Student: The target here is a ParE1/3/4-type toxin from Falsiroseomonas, possibly one domain of a longer protein.
Target sequence: MTVPGYRLAPGAAEDLRAILAHTLRHFGTIQHDSHAALIHRAALLVAAEPDRIGSVDRRDIAEGLRAYPLWIAARRRGASPHILFYTREGDGIAILRILHAGMDPTQHLPS
Starting binder, a nanobody: QVQLVESGGGLVQAGDSLRVSCAGSGFTFNIGTTGWFRQAPGKEREFVASIDYFGITDYADSVRGRFTISRDNAESMMYLQMNSLKPEDTAVYYCAATRIVRPNLRGPESYDYWGQGTQVTVSS

Co-folded model of the target and the binder:
């Protein structure tokens, strides 16, 4: 049995790089590794079940778009302020962006 | 547009070490998963090692402890350091890549881009 995977679109890959660089710079290597692990685990959770509890249908922004807050994956509100934005793709998902909760996603996502 | 080119193969003696390299163009090794496969004459292509975006590595049992996968994202290079080589390691070694991240990406069918291969021959 194959576990579904995820693809990081170019925008999401850059978001991830920036998020982890910021975490490393301000909080050090332990927090960097913990944040990276959380993002990876959250991505696998929504890859396995794209409409899982806690995932939000964001068709208001774009057809097929879903959002999954990292604090839901961590089961702790203070774990990360970031949200995965993704669509279904093949057996899994494509993560389009990883945006801070304070950002307006309509200004950062394609059509 | 993605091209992977292996180099560094050759003929060595059992017990020797050898390092093979994979140069990428049109592809960034820090996105998705990259790895090494090998194919001996008359056998199926088999998984050797992989490294994903987060630097998490996986190794076939037959090479664990002897081989080390690494990469240099700034130079778009991936490497396989092969220590304590055995005649059974004789094969064409292939560099492979995919944009997918998931656990246990060992099947060749999971990889989208392949190099031409480099021959490694270990004499007894």
């Amino acid at each position: 049995m194959t576990v579904p995977g995820y693809r990081l679109a170019p925008g999401a890959a850059e978001d991830l790089r920036a998020i982890l660089a910021h975490t490393l710079r301000h909080f050090g290597t332990i927090q960097h590794d913990s944040h990276a692990a959380l993002i990876h685990r959250a991505a696998l959770l929504v890859a396995a079940e794209p409409d899982r509890i806690g995932s939000v249908d964001r068709r208001d922004i774009a057809e097929g778009l879903r959002a999954y807050p990292l604090w839901i994956a961590a089961r702790r509100r203070g774990a990360s302020p970031h949200i995965l934005f993704y669509t279904r793709e093949g057996d899994g998902i494509a993560i389009l962006r990883i945006l801070h909760a304070g950002m307006d996603p309509t200004q950062h996502l394609p059509s | 547009q993605v091209q992977l080119v292996e180099s560094g193969g050759g003929l060595v003696q059992a017990g020797d070490s050898l390092r093979v390299s994979c140069a990428g163009s049109g592809f960034t090794f820090n996105i998705g998963t990259t790895g090494w496969f090998r194919q001996a004459p008359g056998k199926e292509r088999e998984f050797v090692a992989s490294i994903d975006y987060f630097g998490i590595t996986d190794y076939a049992d037959s090479v664990r402890g002897r081989f080390t996968i690494s990469r240099d994202n700034a130079e778009s290079m991936m490497y396989l350091q092969m220590n304590s080589l055995k005649p059974e390691d004789t094969a064409v070694y292939y560099c492979a890549a995919t944009r997918i991240v998931r656990p246990n990406l060992r099947g060749p069918e999971s990889y989208d881009y392949w190099g031409q291969g480099t021959q490694v021959t270990v004499s007894s």
What is this target, and where does the binder sit?

Tutor: ParE proteins are the toxin halves of bacterial toxin–antitoxin pairs. The site combines an early stretch, Thr2 to Ala9, with helical residues including Pro10, Ala13, Leu16, Arg17, Leu20, Ala36, His40 and Leu44. It is largely greasy, with Arg7, Arg17 and His40 adding polarity. Every structure and verdict we discuss is computed; nobody has measured binding. Numbering simply runs along each chain, so it isn't a standard antibody scheme.

Student: What does the starting binder put there?

Tutor: In the model, its CDR1 residue Ile31 meets target Ala13. From CDR2, Tyr53 reaches Leu16, while Phe54 sits among Tyr6, Leu16, Ala36 and His40. CDR3 runs along the early stretch: Arg99 on Arg7, Ile100 on Gly5, Val101 paired backbone to backbone with Tyr6, Arg102 over Thr2, Pro4 and Gly5, and Pro103 on Leu44. This is the first incumbent.

Student: With Val101→Ile + Ser110→Asp, both in CDR3, is binding to the target tightened or loosened?

Tutor: Tightened, by the look of it, and by a large predicted margin, so this candidate becomes the incumbent. Residue 101 keeps its backbone pairing with Tyr6, and the Ile side chain now reaches Leu8 as well. The extra greasy bulk probably suits that spot. Residue 110 has no steady target contact before or after, so its share is unclear.

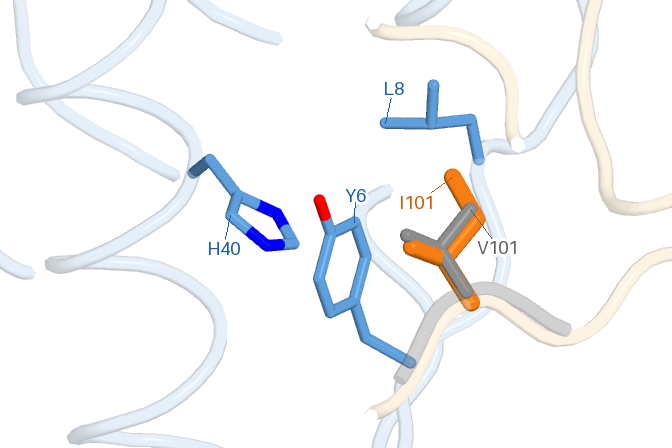
Val101→Ile in close-up, with the old side chain gray, the new one orange and target residues Tyr6, Leu8 and His40 blue. These views use one predicted model apiece and draw its polar contacts as dashes; the text goes by what most predictions agree on, which may be fewer bonds.

Student: How would Arg102→Gln change the binder's engagement with the target?

Tutor: It weakens engagement, by a large predicted margin, and the incumbent stays. Arg102 lies over Thr2, Pro4 and Gly5, and its side chain hydrogen-bonds to the backbone of Val3. With Gln, the model no longer settles on a trustworthy arrangement. Gln is polar but shorter and uncharged, so it may not replace Arg's reach. This swap stands alone, so the loss belongs to it.

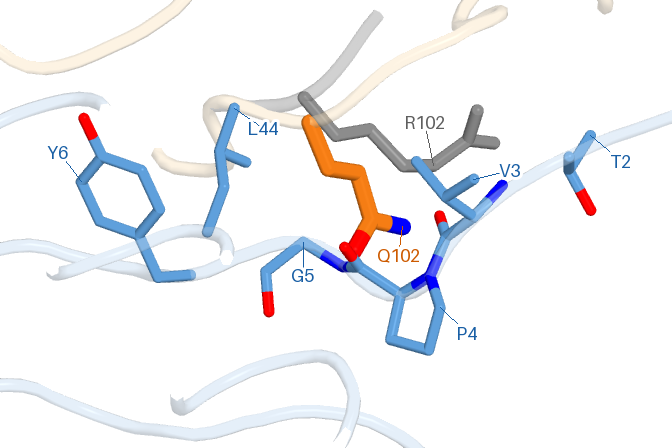
Arg102→Gln, laid onto the earlier design's pose, near target residues Thr2, Val3, Pro4, Gly5, Tyr6 and Leu44.

Student: Predict the consequence of Arg99→Lys + Ile100→Thr for target engagement.

Tutor: Probably much weaker engagement; the incumbent is kept. Arg99 rests on target Arg7, and Ile100 makes only light contact with Gly5, Tyr6 and Arg7. Neither replacement is placed with confidence. Lys keeps the positive charge, while Thr gives up some of Ile's greasy surface, which may hurt. The pair can't be separated here.

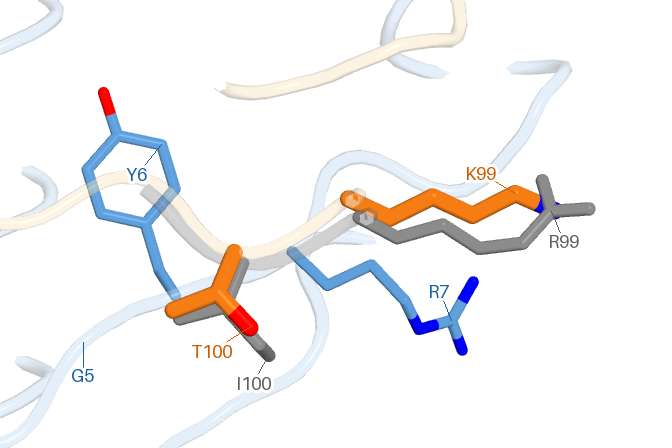
Arg99→Lys and Ile100→Thr beside target residues Gly5, Tyr6 and Arg7.

Student: Thinking about Asp52→Ser + Pro103→Trp for the binder. Worth it?

Tutor: Probably not; binding is predicted to fall a long way, and the incumbent stands. Asp52, in CDR2, only brushes His40. Pro103, in CDR3, sits against Val3 and Leu44, and Trp is far larger, so crowding is a plausible cause. Still, the model offers no reliable pose to show it, and the two swaps came together.

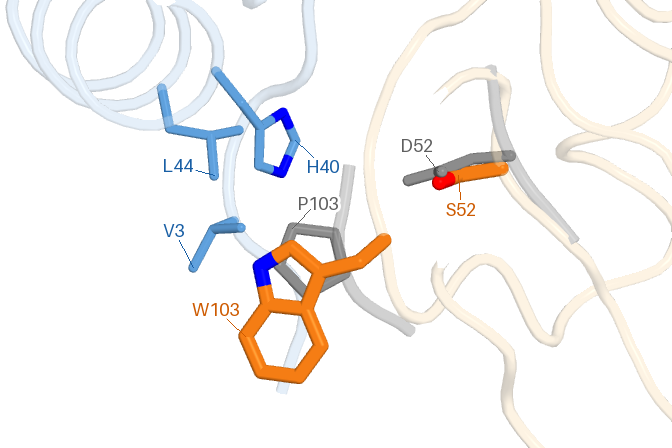
Pro103→Trp and Asp52→Ser, laid onto the earlier design's pose, with target residues Val3, His40 and Leu44.

Student: Does Phe54→Leu + Ile101→Pro + Pro103→Asp make the binder stick better to the target?

Tutor: No, it makes predicted binding far worse, so the incumbent remains. Phe54 contacts Leu16, Ala36 and His40; Ile101 pairs with the Tyr6 backbone and touches Leu8; Pro103 lies on Val3 and Leu44. All three contacts become uncertain. Proline has no backbone N–H to offer, which may disturb the pairing at 101, but the blame can't be divided among the three.

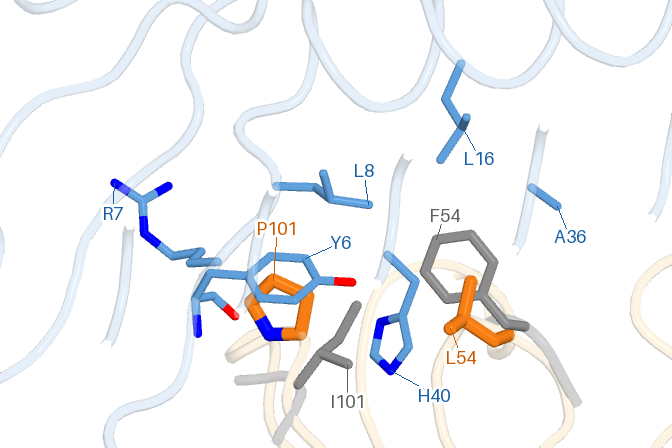
Ile101→Pro and Phe54→Leu, laid onto the earlier design's pose, around target residues Tyr6, Arg7, Leu8, Leu16, Ala36 and His40.

Student: With Arg99→Asp + Arg102→Thr + Asn104→Arg, all in CDR3, is binding tightened or loosened?

Tutor: Loosened, by the look of it, and heavily; the candidate is dropped. Arg99 had covered Arg7, Arg102 had held the Thr2–Gly5 stretch, and Asn104 had only grazed Met1. The model can't place the new trio dependably. Thr is much shorter than Arg, so losing reach at 102 is a likely contributor, in keeping with the Gln result there.

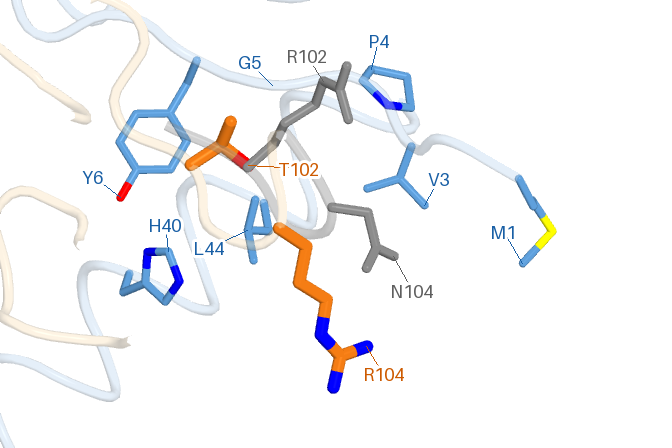
Arg102→Thr and Asn104→Arg, laid onto the earlier design's pose, near target residues Met1, Val3, Pro4, Gly5, Tyr6, His40 and Leu44.

Student: How would Tyr53→Gly + Arg99→Ser + Ile101→Gly change the binder's engagement?

Tutor: It weakens engagement, with a large predicted drop, and the incumbent holds. Tyr53 had covered Leu8 and Leu16, Arg99 had met Arg7, and Ile101 had touched Tyr6 and Leu8. Each swap removes side-chain bulk, and Gly has no side chain to bury. That probably strips the greasy contacts, though the model gives no firm pose and no way to rank the three losses.

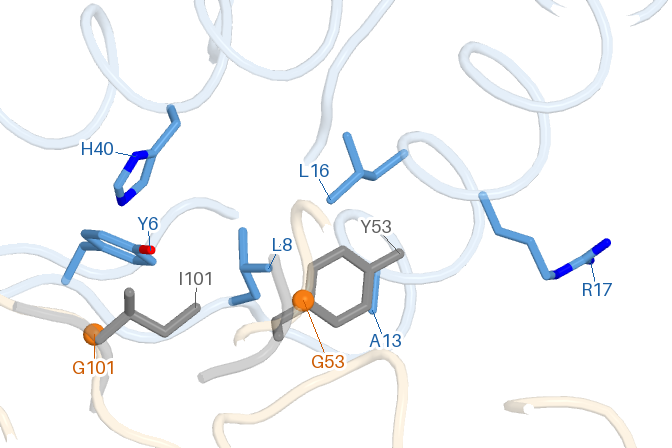
Ile101→Gly and Tyr53→Gly, with target residues Tyr6, Leu8, Ala13, Leu16, Arg17 and His40.

Student: Predict the consequence of Ile101→Glu + Arg102→Gln for target engagement.

Tutor: Probably much weaker engagement, leaving the incumbent in place. Arg102→Gln alone was already predicted to be very damaging, so it could account for this result. Glu101 may add to the harm by putting a charge where Ile met Tyr6 and Leu8, but this candidate can't prove that. Neither new residue has a dependable position.

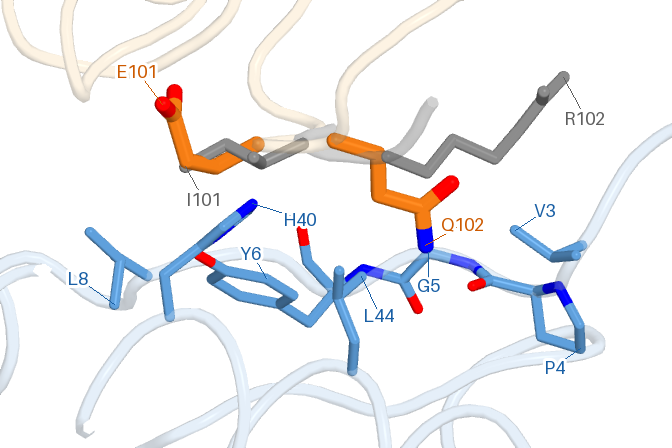
Ile101→Glu and Arg102→Gln, laid onto the earlier design's pose, near target residues Val3, Pro4, Gly5, Tyr6, Leu8, His40 and Leu44.

Student: Thinking about Tyr53→Arg + Ile56→Val, both in CDR2, + Ile100→Phe in CDR3. Worth it?

Tutor: Probably not; a steep fall in binding is predicted, and the incumbent stays. Tyr53 lies on Leu8 and Leu16, with target Arg17 close by in the site. A charged Arg probably suits that greasy surface poorly. Ile56 had lightly touched His40, and Ile100 had brushed Gly5, Tyr6 and Arg7. No confident placement survives, so the other two swaps may matter too.

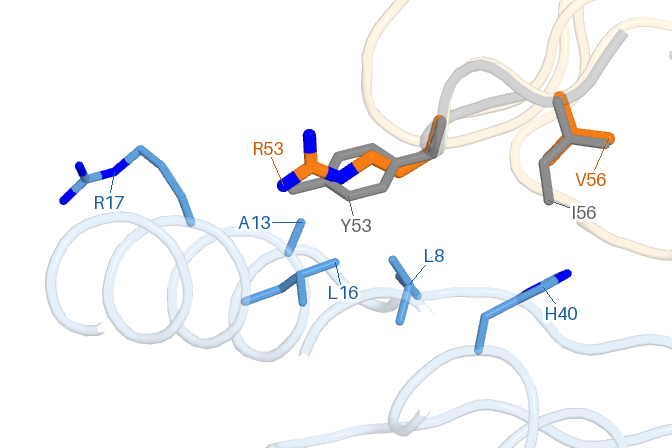
Tyr53→Arg and Ile56→Val beside target residues Leu8, Ala13, Leu16, Arg17 and His40.

Student: Does Ile31→Thr + Asp52→Leu + Arg99→Leu make the binder stick better?

Tutor: Yes, it improves predicted binding, plainly rather than hugely, and becomes the incumbent. Thr31 still meets Ala13, Leu52 still lightly touches His40, and Leu99 still covers Arg7. Phe27 gains Ala13 and Ile56 gains firmer contact with His40, while Tyr53 loses Leu8 and Leu16, and Ile101 loses Leu8. Removing charges at 52 and 99 may ease burial, but the credit is shared.

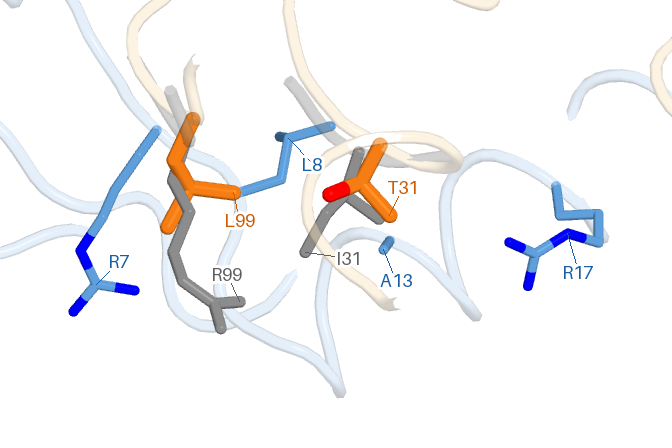
Ile31→Thr and Arg99→Leu, with target residues Arg7, Leu8, Ala13 and Arg17.

Student: On this new incumbent, with Tyr53→Leu + Ile101→Tyr + Pro103→Leu, is binding tightened or loosened?

Tutor: Loosened, by the look of it, and badly, so the incumbent stands. Tyr53 now only grazes Arg17, Ile101 still pairs with Tyr6, and Pro103 still rests on Val3 and Leu44. All three replacements are greasy or aromatic, so hydrophobic character alone evidently isn't enough. Size or shape may be at fault, but without a credible pose the contacts don't say where.

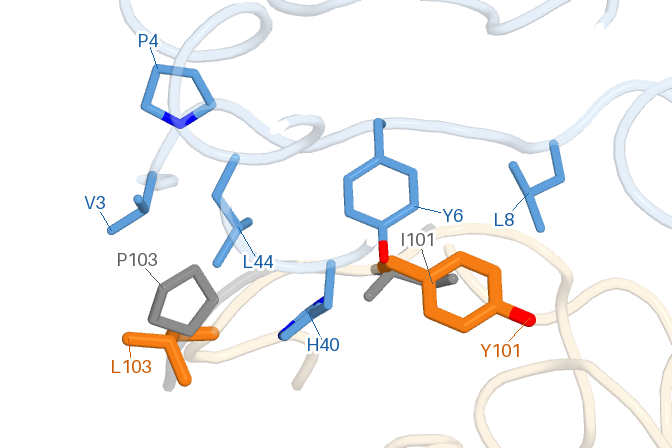
Ile101→Tyr and Pro103→Leu near target residues Val3, Pro4, Tyr6, Leu8, His40 and Leu44.

Student: How would Phe54→Asp change the binder's engagement?

Tutor: It weakens engagement, by a large predicted margin; the incumbent is retained. Phe54 fills a spot beside Leu16, Ala36 and His40. Asp is small and negatively charged, so it probably can't replace that greasy, aromatic contact, and the modelled interface loses its confidence. This is a single swap, so the loss is its own.

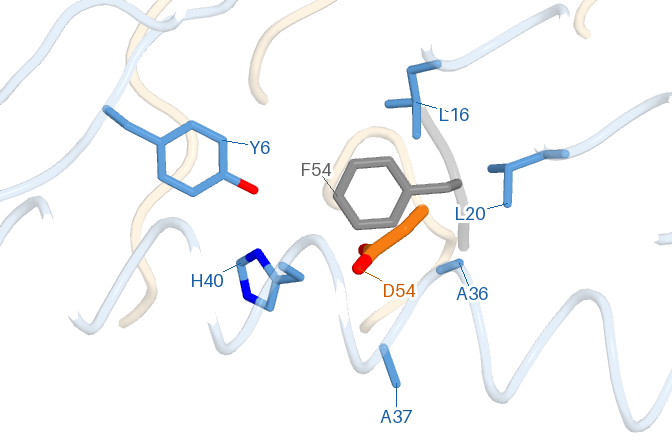
Phe54→Asp, laid onto the earlier design's pose, among target residues Tyr6, Leu16, Leu20, Ala36, Ala37 and His40.

Student: Predict the consequence of Ile100→Thr + Ile101→Tyr + Pro103→Ser, all in CDR3.

Tutor: Probably much weaker engagement, and the incumbent stays. Here the binder shifts. Tyr101 pairs with Leu8 instead of Tyr6, touches Ala13 and hydrogen-bonds to Arg17, while Ser103 takes over the pairing with Tyr6. Thr100 has no steady contact, and Phe27 and Thr31 lose theirs with Ala13. New hydrogen bonds evidently don't ensure a better prediction; the altered fit may cost more than they return.

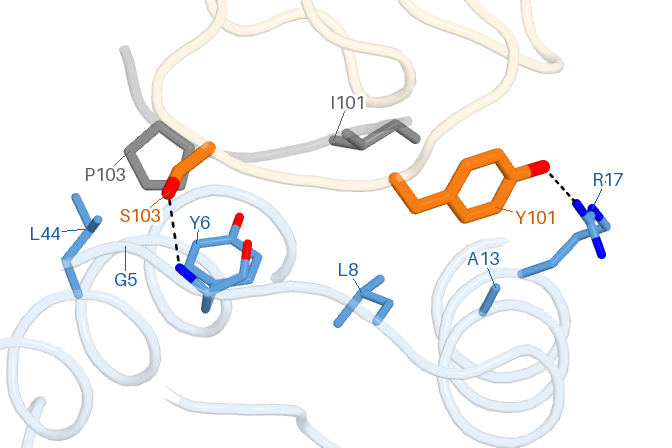
Ile101→Tyr and Pro103→Ser, with the old binder laid onto the new pose, near target residues Gly5, Tyr6, Leu8, Ala13, Arg17 and Leu44.

Student: Thinking about Tyr53→Phe for the binder. Worth it?

Tutor: Probably, yes. A plain gain in binding is predicted, and this candidate becomes the incumbent. Tyr53 had only grazed Arg17; Phe53 settles against Leu8, Leu16 and Arg17, although neighbouring Phe54 gives up Ala36. The swap removes just a hydroxyl, so a less polar ring probably suits this greasy patch better.

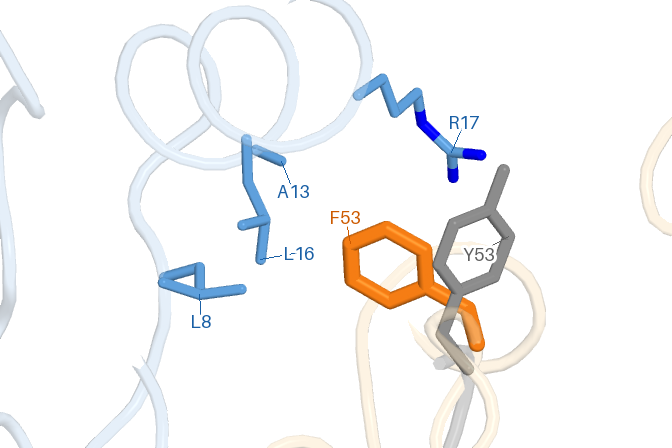
Tyr53→Phe beside target residues Leu8, Ala13, Leu16 and Arg17.

Student: Does Leu52→Trp make the binder stick better?

Tutor: No, it makes predicted binding far worse, so the incumbent stays. Yet the contacts don't show why. Trp52 keeps His40 and adds Leu16, Phe54 trades His40 for Arg17, and Arg102 regains a side-chain hydrogen bond to the Val3 backbone. Trp's bulk may strain the fit, but that is a guess. More contacts needn't mean a better candidate.

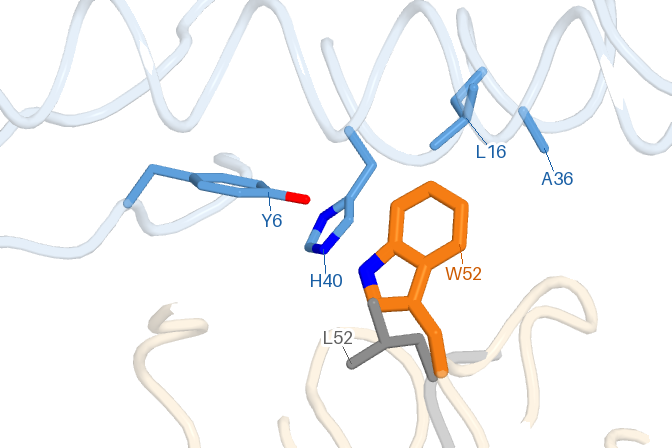
Leu52→Trp with target residues Tyr6, Leu16, Ala36 and His40.

Student: With Phe27→Met in CDR1 + Ile100→Leu + Arg102→Val in CDR3, is binding tightened or loosened?

Tutor: Loosened, by the look of it, and severely; the incumbent is kept. Met27 still meets Pro10, and Leu100 sits more firmly on Gly5. Val102 touches Gly5, where Arg102 had met Val3. Losing Arg's length and charge is a reasonable suspect, given the Gln result, but the contacts don't settle it.

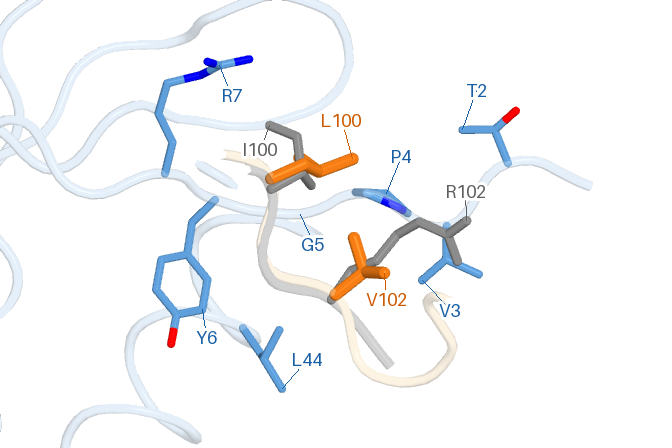
Arg102→Val and Ile100→Leu near target residues Thr2, Val3, Pro4, Gly5, Tyr6, Arg7 and Leu44.

Student: Which design is the overall best?

Tutor: The incumbent that gained Phe53. Relative to the start it carries Ile31→Thr, Asp52→Leu, Tyr53→Phe, Arg99→Leu, Val101→Ile and Ser110→Asp, and it is predicted to be far better.
Final sequence: QVQLVESGGGLVQAGDSLRVSCAGSGFTFNTGTTGWFRQAPGKEREFVASILFFGITDYADSVRGRFTISRDNAESMMYLQMNSLKPEDTAVYYCAATLIIRPNLRGPEDYDYWGQGTQVTVSS

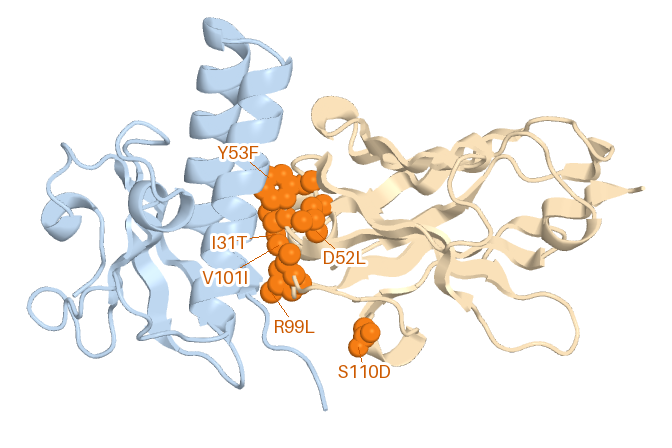
The whole final complex, target pale blue and binder pale orange, with side chains that differ from the start as orange spheres.

Student: So what does this target want from a binder?

Tutor: The predictions favor a greasy CDR2 and a CDR3 that keeps its hold on the early stretch. At 53, Phe is the best choice seen, against Leu8, Leu16 and Arg17. At 54, keep Phe: Asp fails alone, and Leu fails in company. At 52, Leu appears in a winning set, but Trp is too much of a change.

In CDR3, keep Arg102: Gln fails alone, and Thr and Val fail in combinations. Ile101 accompanies the first gain and preserves the Tyr6 pairing; Pro, Gly, Glu and Tyr all appear in losing sets. Pro103, on Val3 and Leu44, has no successful replacement, though none was tested alone. The same caution covers Ile100. Leu99 works over Arg7 within its set, while Lys, Asp and Ser appear only in losing ones.

In CDR1, Thr31 is tolerated on Ala13, and Phe27 on Pro10 is worth keeping. Above all, the predictions favor avoiding charge at 54, shortened side chains at 102, and the assumption that extra bulk or extra contacts must help.